# An antibody Fv against a BamD-like domain from Myxococcales

An aspartate in a loop of the target sat within reach of three heavy-chain CDRs at once. The target was the outer membrane lipoprotein BamD-like domain-containing protein of a Myxococcales bacterium, possibly just one domain of it, and the binder was an antibody Fv.

Target sequence: MGDELRAELVLIGKARRALQADDPQRALELLDAHARAFPQGQMREDRQVLRIEALCAADKGQQARAEARQLLRTYPGSAHAGRVREACPTR

Starting Fv: VH: QVQLQESGPGLVKPSETLSLTCTVSGGSVSSQRWSWVRQPPGKGLEWIGYINDEEDLKYNPSLKSRLTISVDMSKSQFSLTLSSATAADTAVYYCARHEELDGRRIIVYWGQGTLVTVSS VL: DIVMTQSPLSLPVTPGEPASISCRSSQSFDSGGGNKLLAWYLQKPGQSPQLLIYLISKRFSGVPDRFSGSGSGTDFTLKISRVEAEDVGVYYCMQVSKSSYTFGQGTRLEIK

Structure prediction before any mutation:
Amino acid sequence: MGDELRAELVLIGKARRALQADDPQRALELLDAHARAFPQGQMREDRQVLRIEALCAADKGQQARAEARQLLRTYPGSAHAGRVREACPTR
Amino acid sequence: QVQLQESGPGLVKPSETLSLTCTVSGGSVSSQRWSWVRQPPGKGLEWIGYINDEEDLKYNPSLKSRLTISVDMSKSQFSLTLSSATAADTAVYYCARHEELDGRRIIVYWGQGTLVTVSS
Amino acid sequence: DIVMTQSPLSLPVTPGEPASISCRSSQSFDSGGGNKLLAWYLQKPGQSPQLLIYLISKRFSGVPDRFSGSGSGTDFTLKISRVEAEDVGVYYCMQVSKSSYTFGQGTRLEIK
């Protein structure tokens, strides 16, 4: 495993744990750090999925839904499509 | 000072829909998160769900199939309906407002509660 | 699903003595650099619940310093250093996980 991918996985893992503990602001901070350090990183789809979930948990549902639509356009065959569609419901 | 007041019928027949409204006064409805919580007589608290000013929703999974929460920003109100009521839905129903404390949404302000009895 | 288990369920205390209430979560969801969203509420007789402690150990505004919270992982504790008559009521812990809120079953604190 390359050093860059290992560093990505550390940041993404920390962000996932922050979201699981209902700390969406911390998760967004970690995801922003990943985006700055690894804009073309291998974990960029995972970053975007976690960001959508964190935005919703932070009461930024309109932004979460806009980013969900963009993710599905960027990755039309995503294994995360169901998760992303259900991340921030309005019904 | 922010105040919340629950209103609605105190008696609901089995199989009918339980419906409540919370009126918020002394504060803005925008940029806020609001919850419903219930407490069966003599028992503990059970969270029902929340809505925010962007109409994002989260429901207690155990109630999700019967539950609707909505907000009317123009009236400073948010509402709860629970379809197919049974005796197990008899409880004091509280509406509540979250506050942002250290970056987290914490339930802080509670209404006084209203008893809803589901009985023939 | 998360289950929050409190002990004891009934806690008689002599006034002026300390009290300790435990809350255990069936699952642990720690943040990557912060504390779990774990709160304690008091419901005095005939009243709505009121917030005492949030983020495990932070006292809400106006809560006396005789109340303190601690814990990590799955185990959390509320302590009252010197119980007063006004502390009578039911204490609930509450955890948030995946935006779902779960209360413990409650601990009834009574004066002996």
């Amino acid at each position: 495993m390359g050093d860059e991918l290992r560093a990505e996985l550390v940041l993404i893992g920390k962000a996932r744990r922050a979201l699981q503990a209902d700390d969406p602001q911390r998760a967004l901070e970690l995801l922003d750090a990943h985006a700055r350090a690894f804009p073309q990183g291998q974990m960029r789809e995972d970053r975007q999925v976690l960001r959508i979930e964190a935005l919703c948990a932070a009461d930024k549902g309109q932004q979460a839904r806009a980013e969900a639509r963009q993710l599905l356009r960027t990755y039309p065959g995503s294994a995360h499509a169901g998760r992303v569609r259900e991340a921030c419901p309005t019904r | 000072q922010v105040q919340l007041q629950e209103s609605g019928p105190g008696l609901v027949k089995p199989s009918e829909t339980l419906s409540l409204t919370c009126t918020v006064s002394g504060g803005s409805v925008s940029s806020q998160r609001w919850s419903w919580v219930r407490q069966p007589p003599g028992k503990g608290l059970e969270w029902i769900g929340y809505i925010n000013d962007e109409e994002d929703l989260k429901y207690n999974p155990s109630l999700k199939s019967r539950l609707t929460i909505s907000v009317d920003m123009s009236k400073s109100q948010f509402s709860l309906t629970l379809s197919s009521a049974t005796a197990a839905d008899t409880a004091v129903y509280y509406c509540a407002r979250h506050e942002e404390l250290d970056g987290r949404r914490i339930i802080v302000y509670w209404g006084q509660g209203t008893l809803v009895t589901v009985s023939s | 699903d998360i289950v929050m288990t409190q002990s004891p369920l009934s806690l008689p205390v002599t006034p002026g003595e300390p009290a300790s209430i435990s809350c255990r979560s069936s699952q642990s969801f720690d943040s990557g650099g912060g504390n779990k969203l774990l709160a304690w509420y008091l419901q005095k007789p005939g009243q709505s619940p009121q917030l005492l402690i949030y983020l495990i150990s932070k006292r809400f505004s106006g809560v006396p310093d005789r109340f303190s919270g601690s814990g990590s992982g799955t185990d959390f504790t509320l302590k009252i250093s010197r119980v007063e008559a006004e502390d009578v009521g039911v204490y609930y812990c509450m955890q948030v996980s995946k935006s779902s809120y779960t209360f413990g079953q409650g601990t009834r604190l009574e004066i002996k």

The structures and effects on binding described here came from prediction and were never measured. Binder residues carry H: or L: for the heavy or light chain, numbered sequentially along each, and target residues carry no prefix. Each design was made from, and compared with, the best one so far, called the template.

At the start, the aspartate, D59, formed salt bridges with H:R33 and H:R105 and a hydrogen bond with H:N52. CDR-H2 continued toward the target's C-terminal tail, P89 to R91, while CDR-H3 and CDR-L3 met another loop at D22 and D23.

## The tail and the D59 loop

H:L57Y ranked better than the starting Fv. The leucine, in CDR-H2, had packed against T90 and R91 and made a backbone hydrogen bond with P89. The tyrosine lacked that bond in this model but lay against P89 as well as T90 and R91, and nearby H:E55 gained backbone hydrogen bonds to T90 and R91. A broad ring probably gave the tail a better surface to settle on. This design became the template.

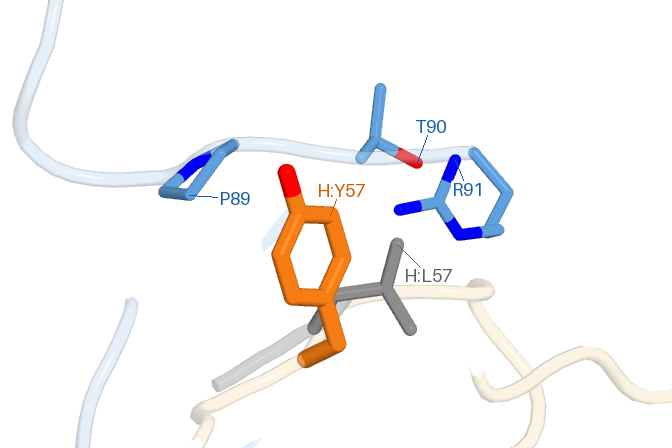
H:L57Y beside P89, T90 and R91, with the old side chain gray, the new one orange and target residues blue. The close-ups each come from a single predicted structure, whose polar contacts are dashed; the discussion ignores those that don't recur across predictions.

The calculation strongly disfavored H:N52R. The asparagine had hydrogen-bonded to D59 and packed against it, whereas the variant could not be placed reliably on the target. Arginine might seem a natural partner for aspartate, but D59 already had H:R33 and H:R105, and another long cation may have crowded them.

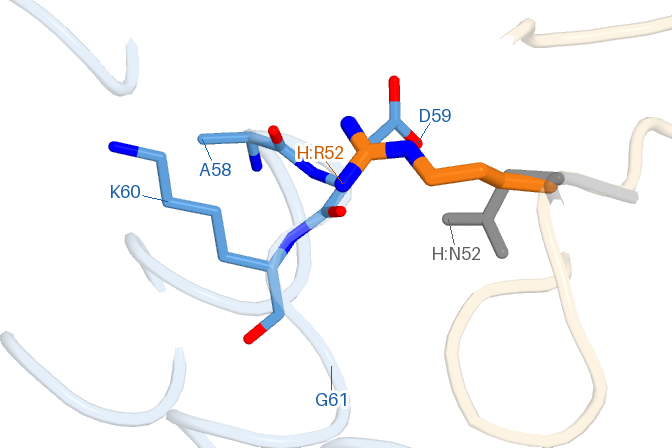
H:N52R laid onto the template's pose, near A58, D59, K60 and G61.

H:E54D also ranked far worse. This CDR-H2 glutamate had rested on Q62 and hydrogen-bonded to the backbone of G61 and Q62, and no dependable complex emerged with aspartate. The charge was unchanged, so the shorter reach was the likely problem.

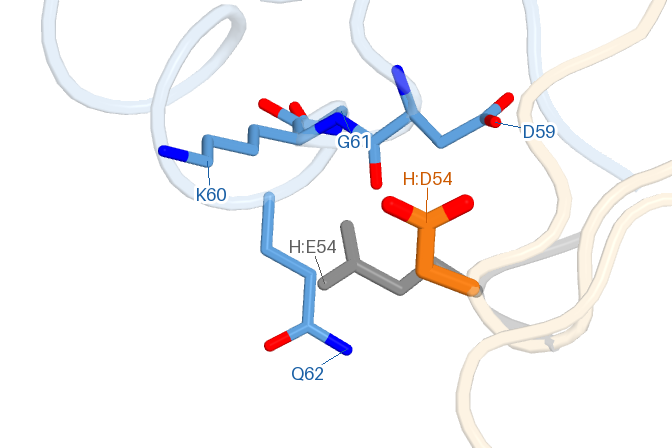
H:E54D on the template's pose, with D59, K60, G61 and Q62.

## The D22–D23 loop

With H:R104L, in CDR-H3, the ranking fell steeply. The arginine had formed a salt bridge with D23 and hydrogen bonds to the backbone of A21 and D22. Leucine offers neither charge nor side-chain donors to this acidic loop, which plausibly explained why the binding mode became uncertain.

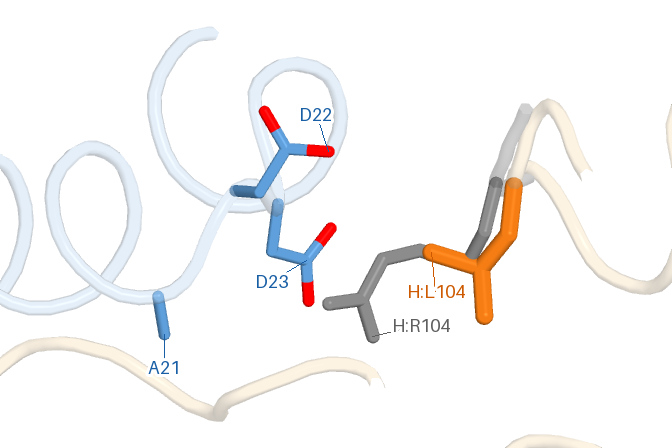
H:R104L superposed on the template's pose, next to A21, D22 and D23.

L:S99T ranked about the same as the template. The CDR-L3 serine had hydrogen-bonded to D22, while the threonine kept no consistent contact. In CDR-L1, however, L:S31 picked up D23 and the backbone of L:G32 reached R26, perhaps offsetting the loss. The serine was retained.

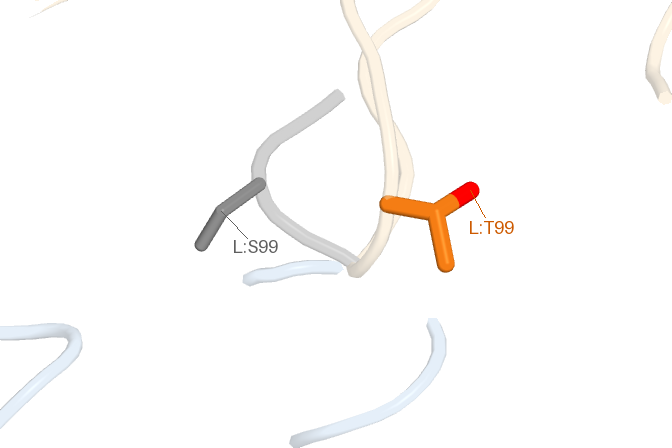
L:S99T with the old binder laid onto the new pose, and no target residue close enough to draw.

## CDR-H1, CDR-H2 and their neighbors

H:R33K was heavily disfavored by the calculation. From CDR-H1, the arginine had engaged both the carboxylate of D59 and the backbone of A57, and the lysine variant found no convincing placement. Positive charge was apparently not enough: a flat guanidinium can span separate acceptors in a way that lysine's amine cannot easily copy.

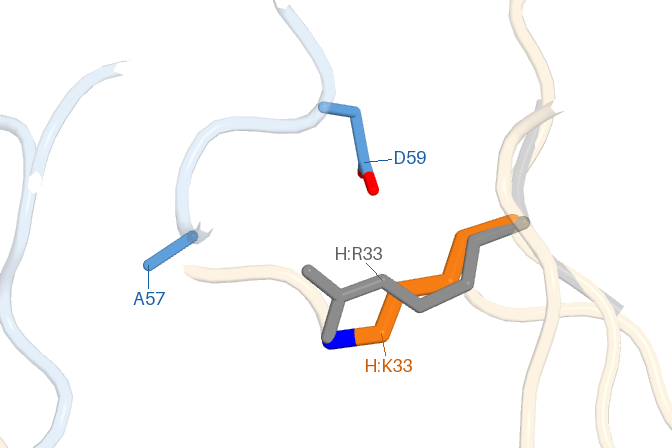
H:R33K placed on the template's pose, facing A57 and D59.

The pair H:E55G and L:S31N ranked better. Glycine kept the backbone hydrogen bonds to T90 and R91 and gave up the glutamate's packing on R91. The CDR-L1 asparagine, like the serine before it, only grazed R17, A18 and A21. Elsewhere, H:D56 gained a hydrogen bond to T90, and L:K98 a backbone one to Q20. Glycine's flexibility may have eased the fit against the tail, but the gain could not be assigned to either mutation. Both entered the template.

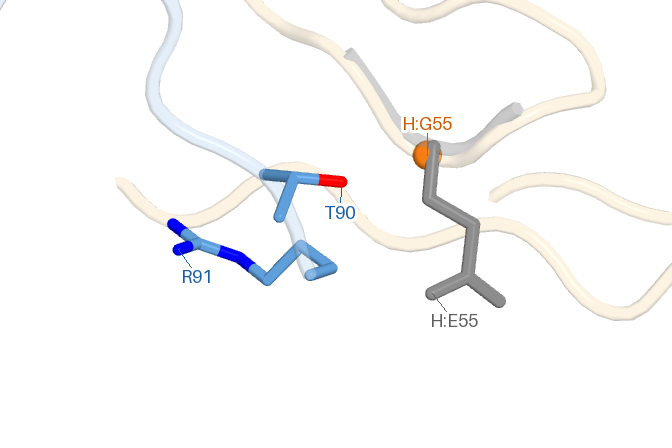
H:E55G alongside T90 and R91.

H:R33E ranked far below this new template and gave no trustworthy complex. It replaced the arginine that held A57 and D59 with an acid, presumably putting like charges face to face. Together with the lysine result, this pointed to a need for arginine's shape as well as its charge.

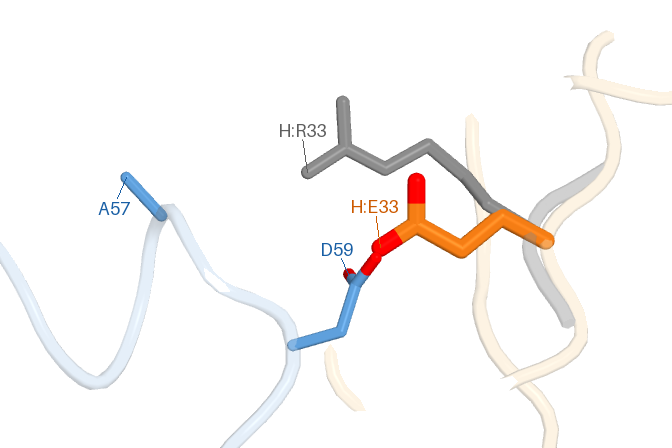
H:R33E overlaid on the template's pose, with A57 and D59.

The calculation favored H:K58R. The CDR-H2 lysine had made no lasting contact, whereas the arginine hydrogen-bonded to the backbone of A87, just before the tail. H:E54 lost its hydrogen bonds to G61, Q62 and T90, so the loop seemed to trade one attachment for another, helped by arginine's longer reach. H:R58 was carried forward.

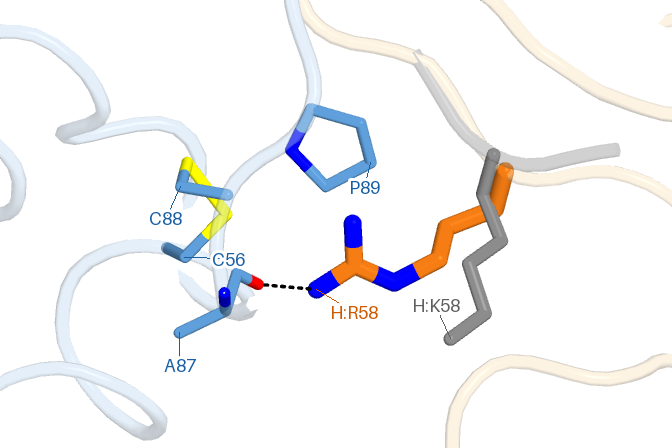
H:K58R near C56, A87, C88 and P89.

Combining H:G55L with H:R105H produced a much worse ranking, with no reliable arrangement of the complex. The glycine had bonded to T90 and R91 through its backbone, and the CDR-H3 arginine had been salt-bridged to D59. A shorter, mostly neutral histidine would be a poor substitute in that bridge, and leucine might have disturbed the tail. Either or both could have been responsible.

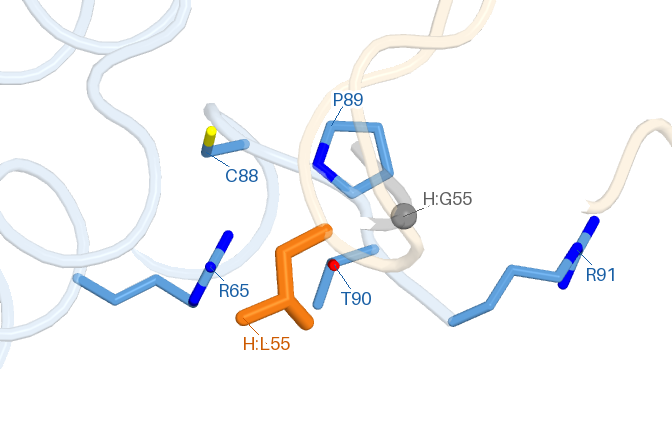
H:G55L laid onto the template's pose, among R65, C88, P89, T90 and R91.

## The light-chain loops and the heavy-chain contacts

L:K98R left the ranking essentially unchanged and was not kept. In this CDR-L3 position, lysine and arginine both packed on Q20 and made the same backbone-to-backbone hydrogen bond with it. That bond does not involve the tip of the side chain, which probably explained the indifference.

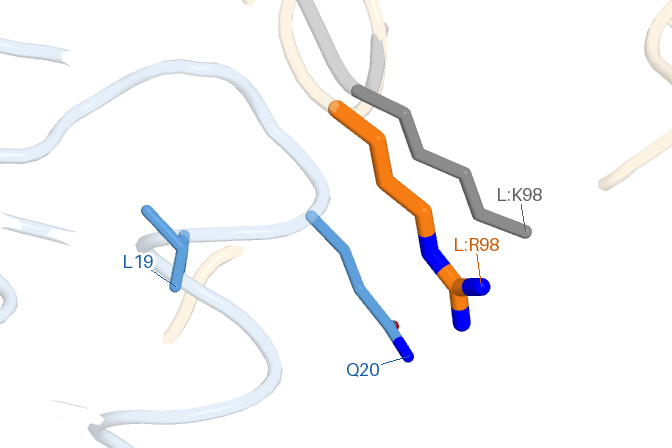
L:K98R beside L19 and Q20.

H:G55D ranked far worse. The glycine's backbone bonds to T90 and R91 gave way to a complex too uncertain to interpret. Glutamate had been accommodated here earlier, so neither an acid nor a side chain as such was ruled out. Aspartate holds its charge closer to the backbone and may have upset the loop beside H:E54 and H:D56.

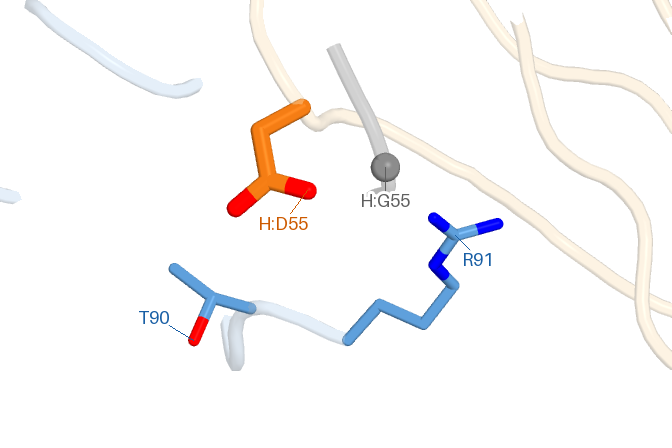
H:G55D next to T90 and R91.

Together, H:R104K and L:G33F were strongly disfavored. Lysine preserved the salt bridge to D23 but lost arginine's packing there and its hydrogen bonds to the backbone of A21 and D22. In CDR-L1, phenylalanine packed on R26 and L30, where glycine had only brushed R26, and L:L37 came against D22. Meanwhile, L:D30 lost its salt bridge to R17, and L:G32 its backbone bond to R26. The added packing apparently did not pay for the lost polar contacts, though the two mutations could not be separated.

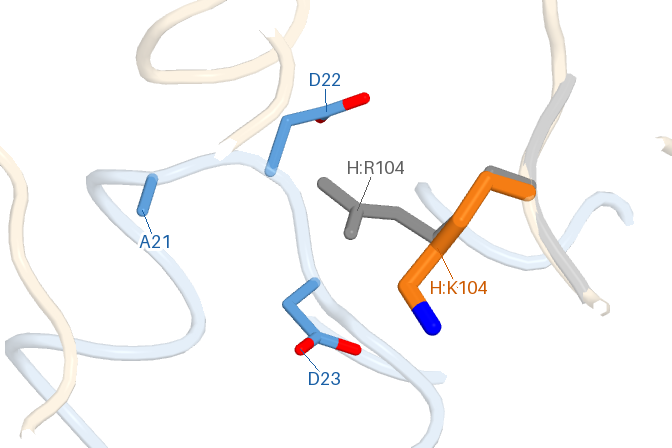
H:R104K with A21, D22 and D23.

L:G32S was neither favored nor disfavored. The glycine's backbone hydrogen bond to R26 was replaced by a serine hydrogen bond to R17, seemingly an even exchange between arginines on neighboring helices. The template kept its glycine.

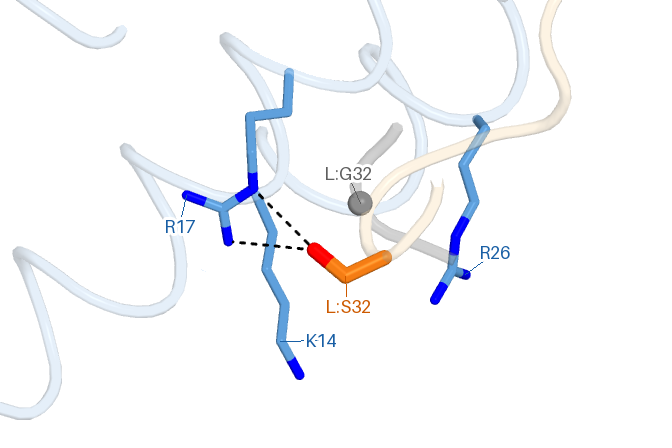
L:G32S near K14, R17 and R26.

## CDR-H2 along the target's loops

H:Y57T brought a large drop in rank. The tyrosine had covered P89, T90 and R91 and, in this template, made a backbone hydrogen bond with P89. Threonine held none of these steadily, and H:G55 and H:D56 also lost their hydrogen bonds to the tail, although H:E54 regained those to G61 and Q62. The order of tyrosine over leucine, with threonine faring badly, suggested that a large packing surface here supported the neighboring bonds.

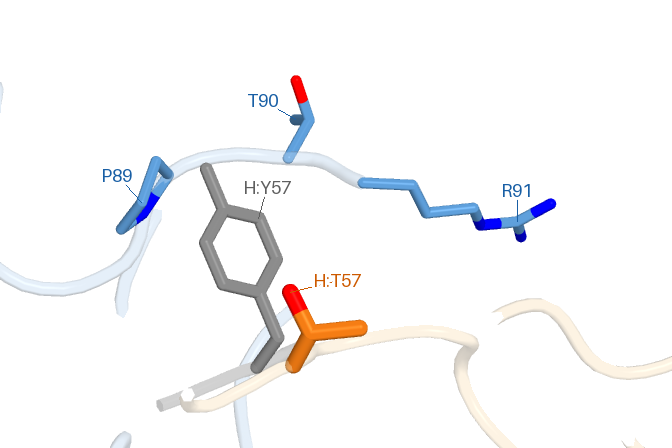
H:Y57T beside P89, T90 and R91.

The double mutation H:N52P and H:R58T ranked much worse, and its position on the target was unresolved. Proline has no donor to replace the asparagine's hydrogen bond to D59 and could have distorted CDR-H2. Threonine was probably too short to reach the A87 backbone as arginine had. Their individual costs remained unknown.

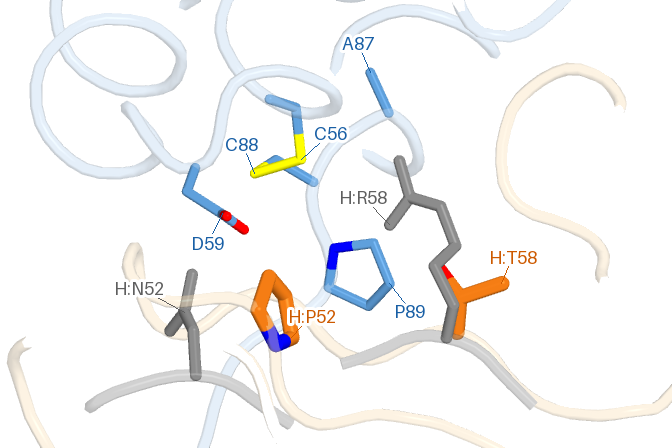
H:R58T and H:N52P on the template's pose, with C56, D59, A87, C88 and P89.

H:E54D paired with L:F29W was sharply disfavored, again without a credible complex. In this template the glutamate only packed on Q62, and the CDR-L1 phenylalanine lightly touched A21, so the contacts explained little. H:E54D alone had done as badly in an earlier template, leaving the effect of the tryptophan undetermined.

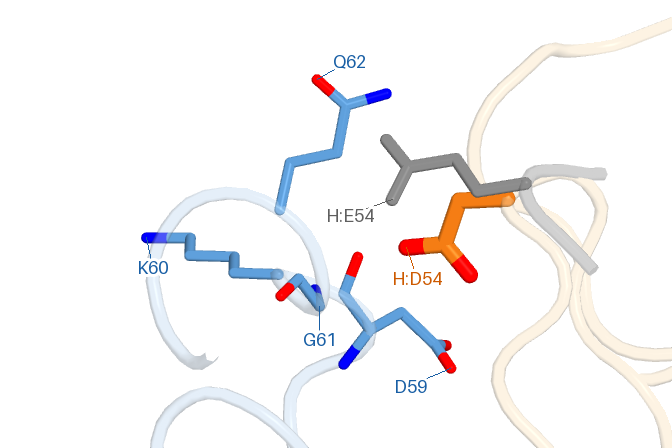
H:E54D laid onto the template's pose, near D59, K60, G61 and Q62.

## The assembled interface

The best design carried H:E55G, H:L57Y, H:K58R and L:S31N. It ranked far better than the starting Fv, and its interface was predicted with confidence. At the end of the tail, R91 also hydrogen-bonded to H:Y59 and to the backbone of framework residue H:I69.

Final Fv: VH: QVQLQESGPGLVKPSETLSLTCTVSGGSVSSQRWSWVRQPPGKGLEWIGYINDEGDYRYNPSLKSRLTISVDMSKSQFSLTLSSATAADTAVYYCARHEELDGRRIIVYWGQGTLVTVSS VL: DIVMTQSPLSLPVTPGEPASISCRSSQSFDNGGGNKLLAWYLQKPGQSPQLLIYLISKRFSGVPDRFSGSGSGTDFTLKISRVEAEDVGVYYCMQVSKSSYTFGQGTRLEIK

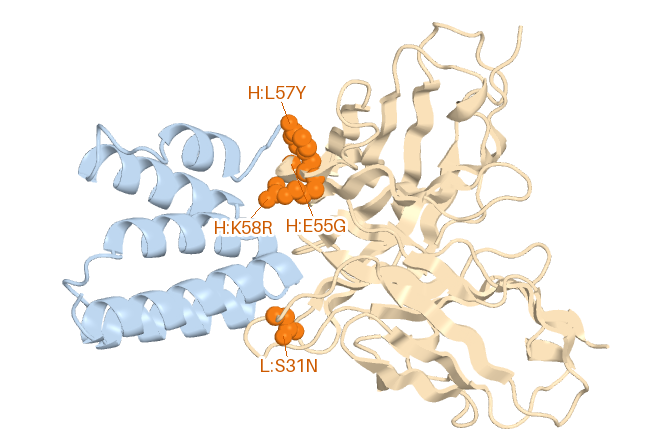
The whole final complex, with the target pale blue, the binder pale orange and side chains that differ from the start as orange spheres.

## What the target wants

At the acidic loops, the predictions favored arginines that reached both a carboxylate and the adjacent backbone: H:R33 for D59 and A57, and H:R104 for D23, A21 and D22. They also favored keeping the small, polar H:N52 on D59. H:R105 bridged to the same aspartate, though it was never changed alone.

Along the tail, they favored a broad aromatic at H:57 and arginine at H:58 to reach A87, with glutamate retained at H:54. The best design had glycine at H:55, bonding through its backbone, and H:D56 engaging R65 and T90. The light chain met R17, Q20, D22 and R26, and tolerated modest changes at L:32, L:98 and L:99.

The calculations argued against lysine or an acid at H:33, arginine at H:52, aspartate at H:54 or H:55, a small branched residue at H:57 and a hydrophobic one at H:104. Even charge-preserving swaps could be costly, so side-chain length and hydrogen-bond geometry appeared to matter alongside charge for predicted binding.